A helical minibinder against the glycine cleavage system H protein

A binder for the bacterial glycine cleavage system H protein must recognize a surface where glutamates lie beside a valine and a tyrosine, along strands and their adjoining loops. Covering nonpolar side chains releases water favorably, but covering a carboxylate is costly unless the binder replaces its lost hydrogen bonds. Both demands have to be met within a small area.

The target sequence is: MNFPSDLHYTASHEWARVEPDGLITIGITSLAQDSLGELVYVELPALGRQFQPGESAAVVESTKAASDVYCPVAGEVTAVNESLSQNPQTVNESPYEQGWLYRVKPSEEAAKAVAALLNAEAYKAQAESNPS

The starting binder, 86 residues long, is: SRRERRRAIEFFREVLRELVRVYGGRPDGKRIRRRVFEELREYFEAIERMPDRAFEEFRREVLRLLREGKLDELVRLIRQARRRLQ

Structure prediction before any mutation:
């Protein structure tokens, strides 16, 4: 499994990328999409919606399961990947690039909180140490 | 087969889009979608393995019952998917 070193991760299998403009792009990891199998539907948050850390911001549904996608930091939704309404499989094919889910504008405190998320090595160790 | 699996996945996507179109504005729309989709998942392997003619008949009936709001009949049809393997 590939876990890009420039991303931050959660224990619930979300990744966060801090963009050059300070926005945060959020998606699910290669491990999460592999475990879910082929996606059939993605429910994305409404633009302008405010989230606290740990709230369900999106839902991904596969032929095997549905899973909540939690927002890793507090923020307001500024963009969603609208292509996923027609092509949810993009999350499977390109989880870290074309398969991004949504972007938030973090609060000043939340921007600092991103550094407390797991780095790639910590996420990999956690994800690989115990399959259950 | 890969073709049959792809056909089944495309069908699930079609049903999900139709559920959103027909029921997305209702207060109980998400609950209806979840109920129907949980049944579809339970029978995914049976739907995947249907002969072509049985699959097309099943697909047409699922979409018809969905559009007509006959959700109990729709769930009952899905639960009988294994009978169409013969």
């Amino acid at each position: 499994m590939n876990f890009p070193s420039d991303l931050h991760y959660t224990a619930s299998h979300e990744w966060a990328r801090v963009e050059p403009d300070g926005l945060i792009t959020i998606g699910i990891t290669s491990l999460a999409q592999d475990s879910l199998g082929e996606l059939v539907y993605v429910e994305l948050p409404a633009l302008g919606r405010q989230f606290q850390p740990g709230e369900s911001a999106a839902v991904v549904e596969s032929t095997k399961a549905a899973s909540d996608v939690y927002c890793p930091v507090a923020g307001e939704v500024t963009a969603v990947n609208e292509s996923l309404s027609q092509n949810p499989q993009t999350v499977n094919e390109s989880p870290y690039e074309q398969g991004w889910l949504y972007r938030v504008k973090p609060s000043e405190e939340a921007a600092k909180a991103v550094a407390a998320l797991l780095n790639a090595e910590a996420y990999k160790a956690q994800a690989e140490s115990n399959p259950s | 087969s890969r073709r049959e699996r792809r056909r089944a996945i495309e069908f699930f996507r079609e049903v999900l889009r139709e559920l959103v179109r027909v029921y997305g504005g209702r207060p109980d729309g998400k609950r209806i979608r979840r109920r129907v989709f949980e049944e579809l998942r339970e029978y995914f392997e049976a739907i995947e393995r249907m002969p072509d003619r049985a699959f097309e008949e099943f697909r047409r009936e699922v979409l018809r019952l969905l559009r007509e709001g006959k959700l109990d009949e729709l769930v009952r049809l899905i639960r009988q998917a294994r009978r169409r393997l013969q």

The binder's first helix runs past the target's E38, L39, V40 and Y41. Its second faces Y41, E43, E61, S62 and the loop from T63 to A65. Each trial makes substitutions in the baseline, the best binder so far. All structures and changes in binding described here come from prediction, with no measurement behind them.

Trial 1 makes L16R/F44L. The binder's L16 rests on the target's Y41, and its F44 on the target's T63. By the model, the variant is less likely to bind. It takes no reliable pose, and the loss could come from either the new charge or the missing ring.

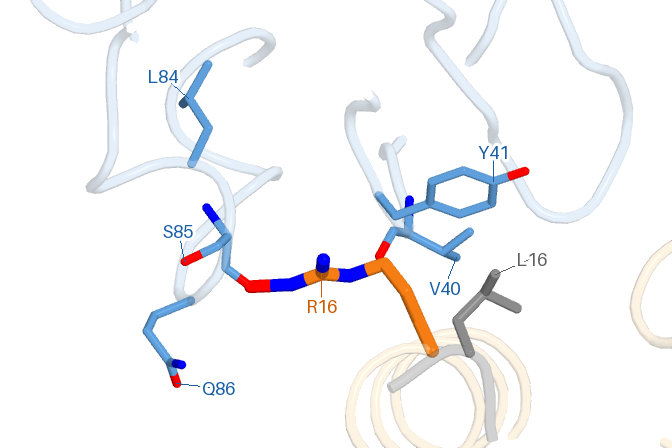
L16R near the target's V40, Y41 and S85, with the old side chain in gray, the new one in orange and target residues in blue. Throughout, dashed lines are the polar contacts of just the one model drawn; a bond that most other predictions lack is treated as absent in the text.

Trial 2 tests I9R/R41Y. I9 touches the target's E38, while the binder's R41 forms a salt bridge with E61, hydrogen-bonds to the S62 backbone and lies along T63, K64 and A65. The predicted chance of binding falls steeply. No dependable arrangement emerges, so neither the long arginine nor the bulky tyrosine can be singled out.

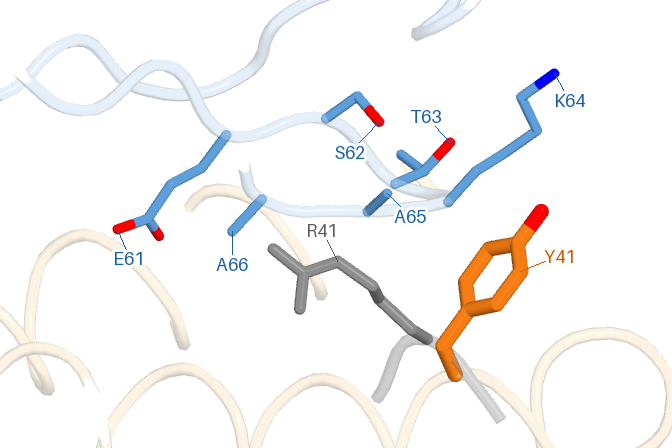
R41Y beside the target's E61 to A66.

Trial 3 makes I9Y alone, replacing the isoleucine against the target's E38. The model rates this binder less likely to bind. Its placement is uncertain, but an aromatic ring may be too large here.

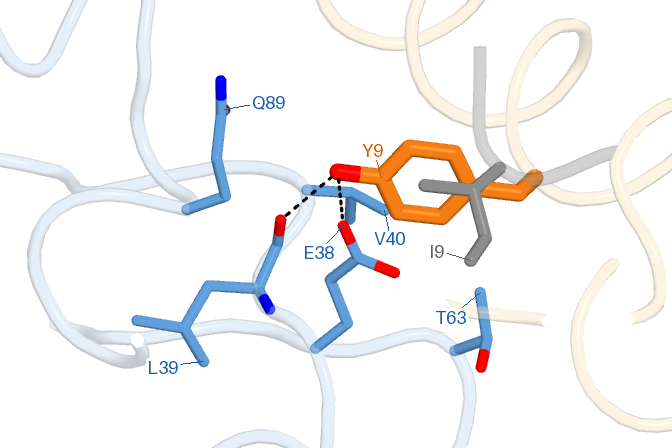
I9Y with the target's E38, V40 and T63.

Trial 4 introduces F12M/F37L. Both phenylalanines contact the target's V40, and F37 also covers E61 and S62. Binding becomes much more likely, by the model, and the pair enters the baseline. M12 keeps V40 and reaches T63, L37 touches only E61, and the binder's R17 now meets the target's Q86. Slimmer nonpolar side chains may let the helices settle better around V40, although the gain cannot be divided between them.

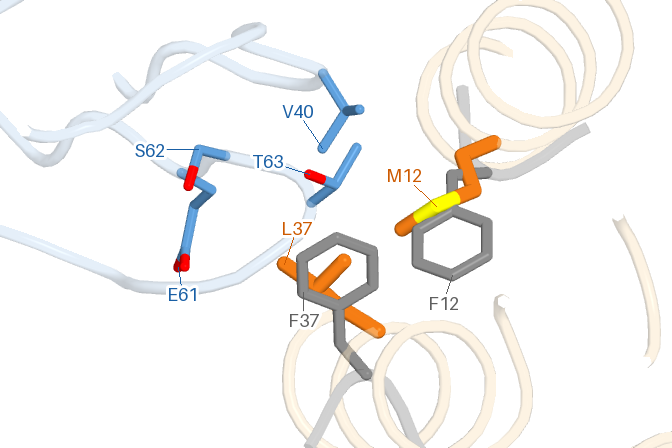
F12M/F37L around the target's V40, E61, S62 and T63.

Trial 5 makes L16R by itself, at the leucine resting on the target's Y41. The result is far less likely to bind in the model. Yet R16 hydrogen-bonds to Y41 and forms salt bridges with E43 and E61. Other contacts shift, and M12 loses the target's T63, R13 loses Q89 and R17 loses Q86. The new polar bonds probably fail to repay the cost of burying a charge and disturbing the first helix.

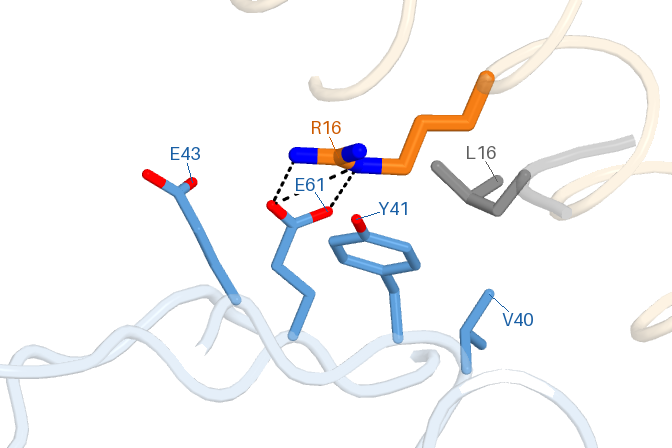
L16R among the target's V40, Y41, E43 and E61.

Trial 6 combines I9Q/R33W. I9 contacts the target's E38, and R33 lies on the target's Y41 while pairing with E43. The model finds binding much less likely and cannot place the binder with confidence. Tryptophan cannot keep the salt bridge, a plausible cost, though the glutamine may also contribute.

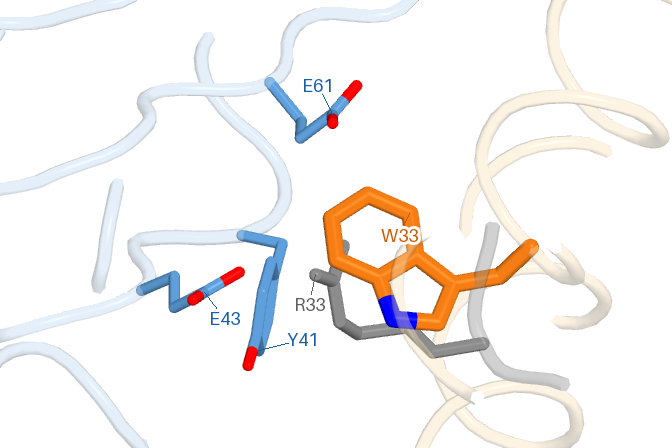
R33W near the target's Y41, E43 and E61.

Trial 7 makes M12E, where methionine covers the target's V40 and T63. The modelled likelihood of binding drops sharply, and no clear pose remains. A carboxylate is probably a poor partner for valine, particularly on a surface that is already acidic.

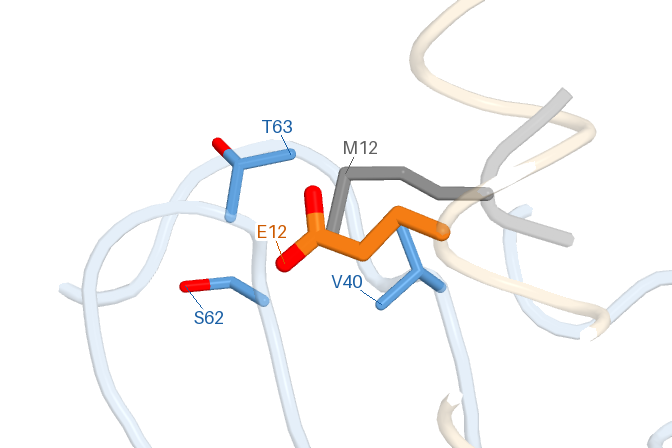
M12E facing the target's V40, S62 and T63.

Trial 8 tries L16K, again at the contact with the target's Y41. This variant is much less likely to bind, by the model. Its pose is unresolved, but the agreement with arginine suggests that position 16 needs nonpolar contact more than a positive charge.

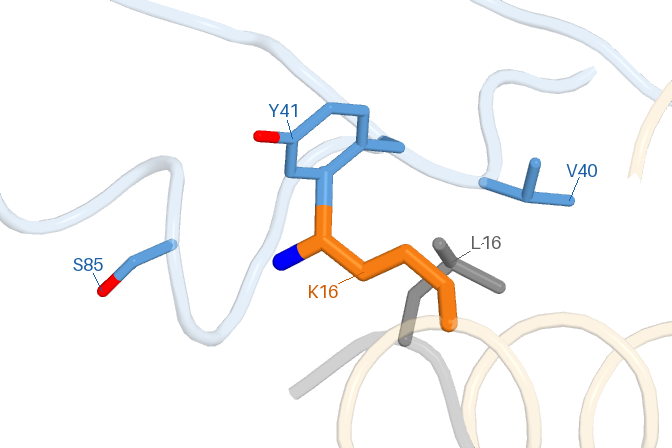
L16K with the target's V40, Y41 and S85.

Trial 9 makes R33H/R41L. R33 touches the target's Y41 and pairs with E43. The binder's R41 pairs with E61, bonds to the backbone of S62 and A65, and lines the T63 to A65 loop. The model puts the chance of binding far lower and gives no trustworthy structure. Removing both arginines may leave the target's glutamates poorly compensated, but the separate effects are unknown.

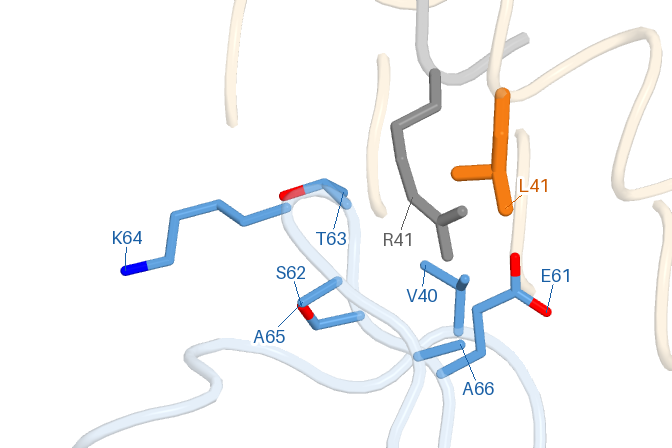
R41L near the target's V40 and E61 to A66.

Trial 10 makes I9V, shortening the side chain against the target's E38. The model judges the binder more likely to bind, and valine is carried forward. V9 still touches E38, and the binder's R5 regains a salt bridge to that glutamate, present at the start but absent after trial 4. Trimming one carbon may give the charges room to meet, which would also fit the poorer result with tyrosine.

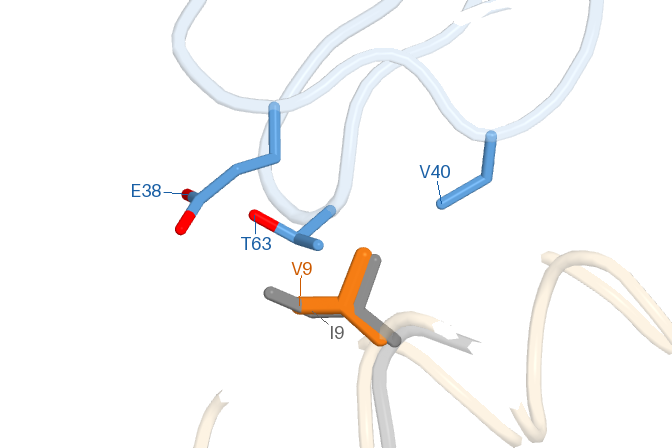
I9V beside the target's E38, V40 and T63.

Trial 11 tests M12W/R13V. M12 contacts the target's V40 and T63, while R13 hydrogen-bonds to the L39 backbone and lies against V40, P88 and Q89. Binding is predicted to be far less likely, with no settled pose. Tryptophan may crowd V40, and the valine side chain cannot donate a hydrogen bond. Either could be responsible.

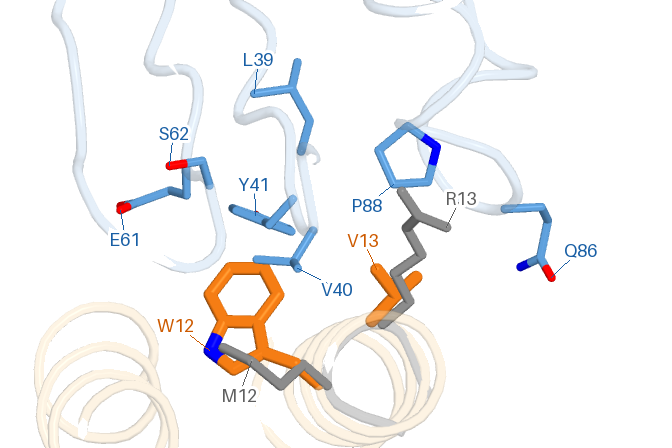
M12W/R13V, with the variant laid onto the earlier design's pose, near the target's L39, V40, Y41 and P88.

Trial 12 makes R17G/F44Q. R17 lies against the target's S85 and Q86 and bonds to the Q86 backbone, while F44 covers T63. By the model, the pair leaves the binder much less likely to bind. The geometry is uncertain. Glycine removes a side chain and tends to loosen helices, and glutamine gives up a nonpolar face, so both are possible causes.

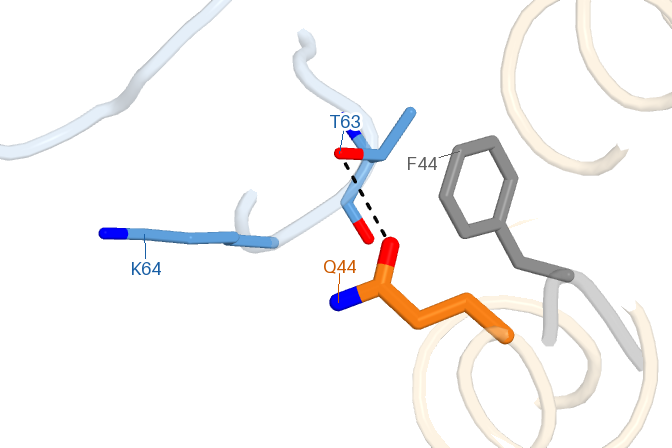
F44Q next to the target's T63 and K64.

Trial 13 introduces V9I/R13L. V9 touches the target's E38, and R13 spans the L39 backbone, V40, P88 and Q89. The predicted likelihood of binding is greatly reduced, and the binder finds no definite position. Restoring isoleucine undoes only a moderate gain, so the loss of the arginine probably adds to the damage.

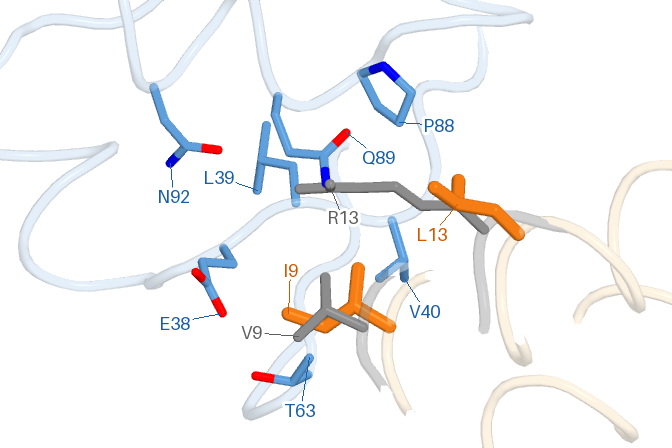
V9I/R13L with the target's E38, L39, V40, P88 and Q89.

Trial 14 makes L16I/F44Y, at the contacts with the target's Y41 and T63 respectively. The model considers this design far less likely to bind. I16 touches V40 and Y41 and Y44 stays on T63, but the binder's R13 loses Q89 and its R17 loses Q86. The local contacts do not explain so large a fall, though altered branching at position 16 might shift the first helix.

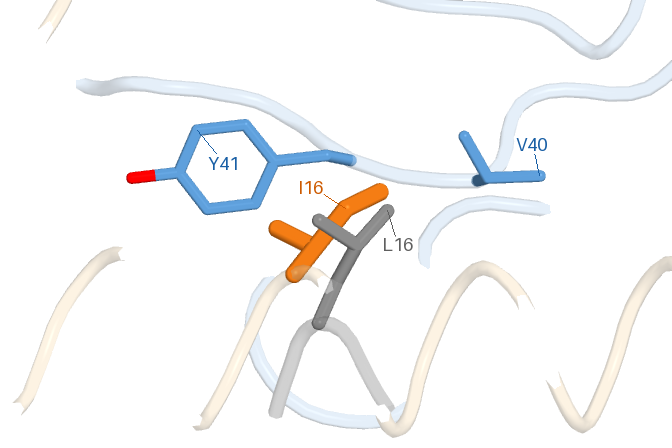
L16I against the target's V40 and Y41.

Trial 15 tests R5N, replacing the arginine that pairs with the target's E38. Binding becomes much less likely in the model. N5 makes no lasting contact with the target, and the binder's R17 also lets go of Q86. Asparagine is short and neutral, and the missing salt bridge may have helped hold the whole helix in place.

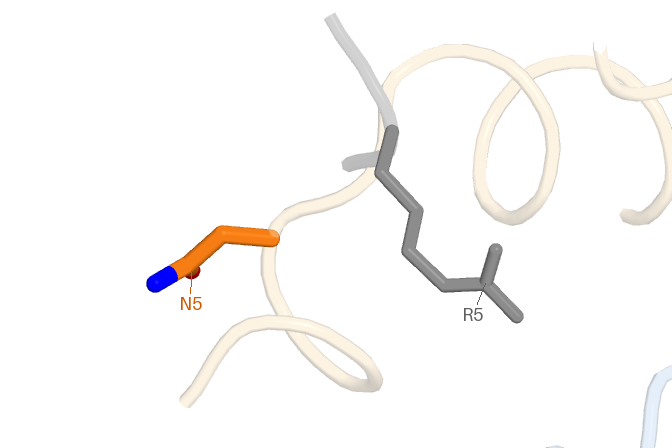
R5N, with the old binder laid onto the new pose and no target residue close enough to be drawn.

Trial 16 combines R5Q/R13K. R5 pairs with the target's E38, and R13 bonds to the L39 backbone while touching V40, P88 and Q89. The modelled prospect of binding is far poorer, and no convincing pose appears. Neutralizing position 5 could be enough, as in trial 15, so the lysine's share is unclear.

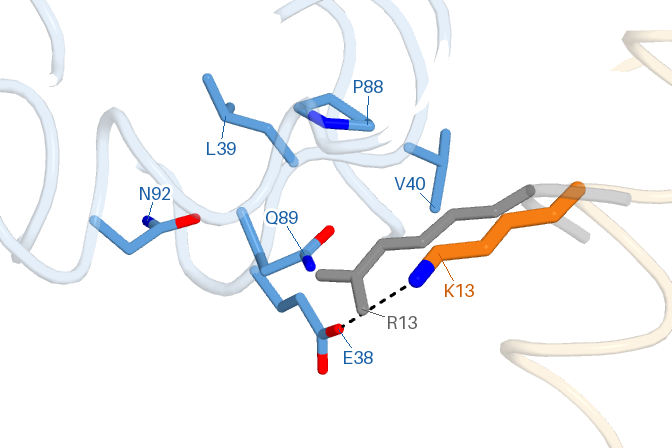
R13K near the target's E38, L39, V40, P88 and Q89.

Trial 17 makes R13K/L37N. R13 holds the same contacts around the target's L39 and P88, and L37 rests on E61. Here the binder is much less likely to bind, by the model. K13 touches V40 and P88 and hydrogen-bonds to Q89, but misses the L39 backbone, while N37 hydrogen-bonds to E61. The binder's R17 and R41 lose their bonds to the target backbone. The new side-chain bonds may be a poor exchange for backbone anchors and leucine's packing.

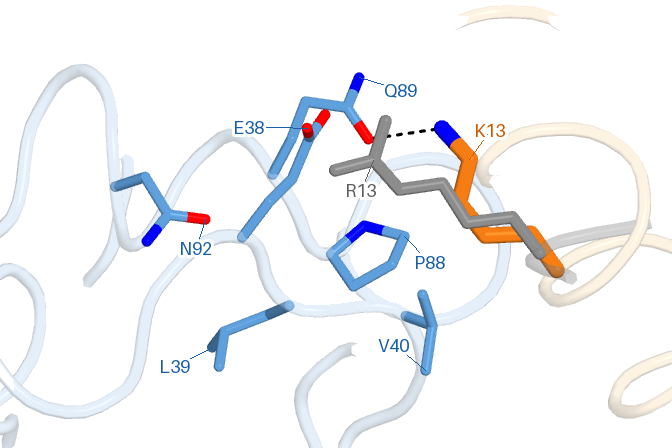
R13K with the target's L39, V40, P88 and Q89.

Trial 18 tests K30R/R41I. K30 touches and pairs with the target's E43. The binder's R41 pairs with E61, bonds to the S62 and A65 backbone, and lies along T63 to A65. The model finds the variant more likely to bind, and both substitutions are kept. R30 maintains the E43 salt bridge, and I41 retains the loop packing without any polar bonds, while R17 loses its bond to the Q86 backbone. The binder's R33 and R34 both pair with E43 and E61 in this design, which may make a charge at position 41 dispensable. Neither substitution can be credited alone.

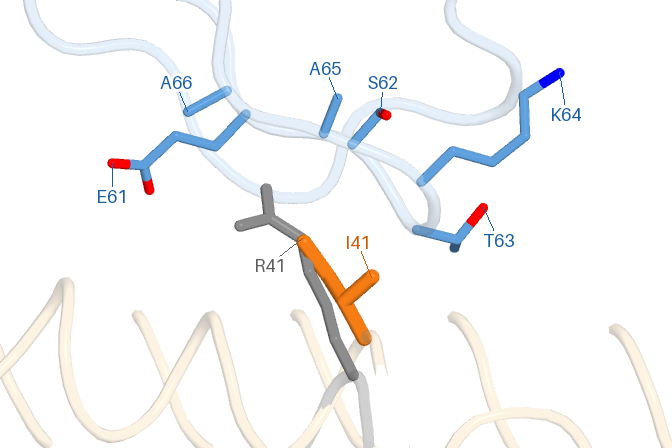
R41I alongside the target's E61 to A66.

The best design carries I9V/F12M/K30R/F37L/R41I. By the model, it is far more likely to bind than the starting binder, and its interface is predicted with confidence.

Its sequence is: SRRERRRAVEFMREVLRELVRVYGGRPDGRRIRRRVLEELIEYFEAIERMPDRAFEEFRREVLRLLREGKLDELVRLIRQARRRLQ

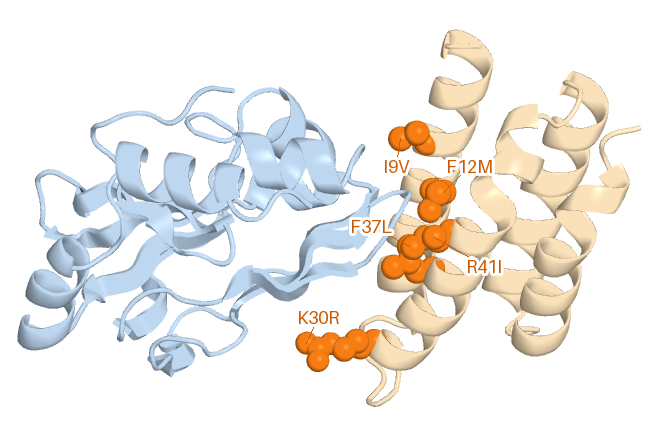
The whole final complex, with the target in pale blue, the binder in pale orange and the side chains that differ from the start as orange spheres.

For this target, the predictions favor nonpolar side chains of modest size at the center of the interface. The binder's M12 and L16 cover the target's V40, L16 and V20 meet Y41, the small V9 sits against E38, and L37 rests on E61. I41 and F44 cover the loop around T63. Positive charges are favored around this core, with R5 reaching the target's E38, R30 reaching E43, and R33 and R34 pairing with E43 and E61. R13 ties the first helix to the L39 backbone and R17 touches Q86. Every variant that replaces R13 or R33 fares much worse in the model, though each also carries another substitution.

The predictions weigh most clearly against a negative charge at binder position 12, a positive charge at 16, a bulky ring at 9 and the loss of the arginine at 5. They favor keeping the nonpolar core and its flanking contacts intact over adding salt bridges at their expense.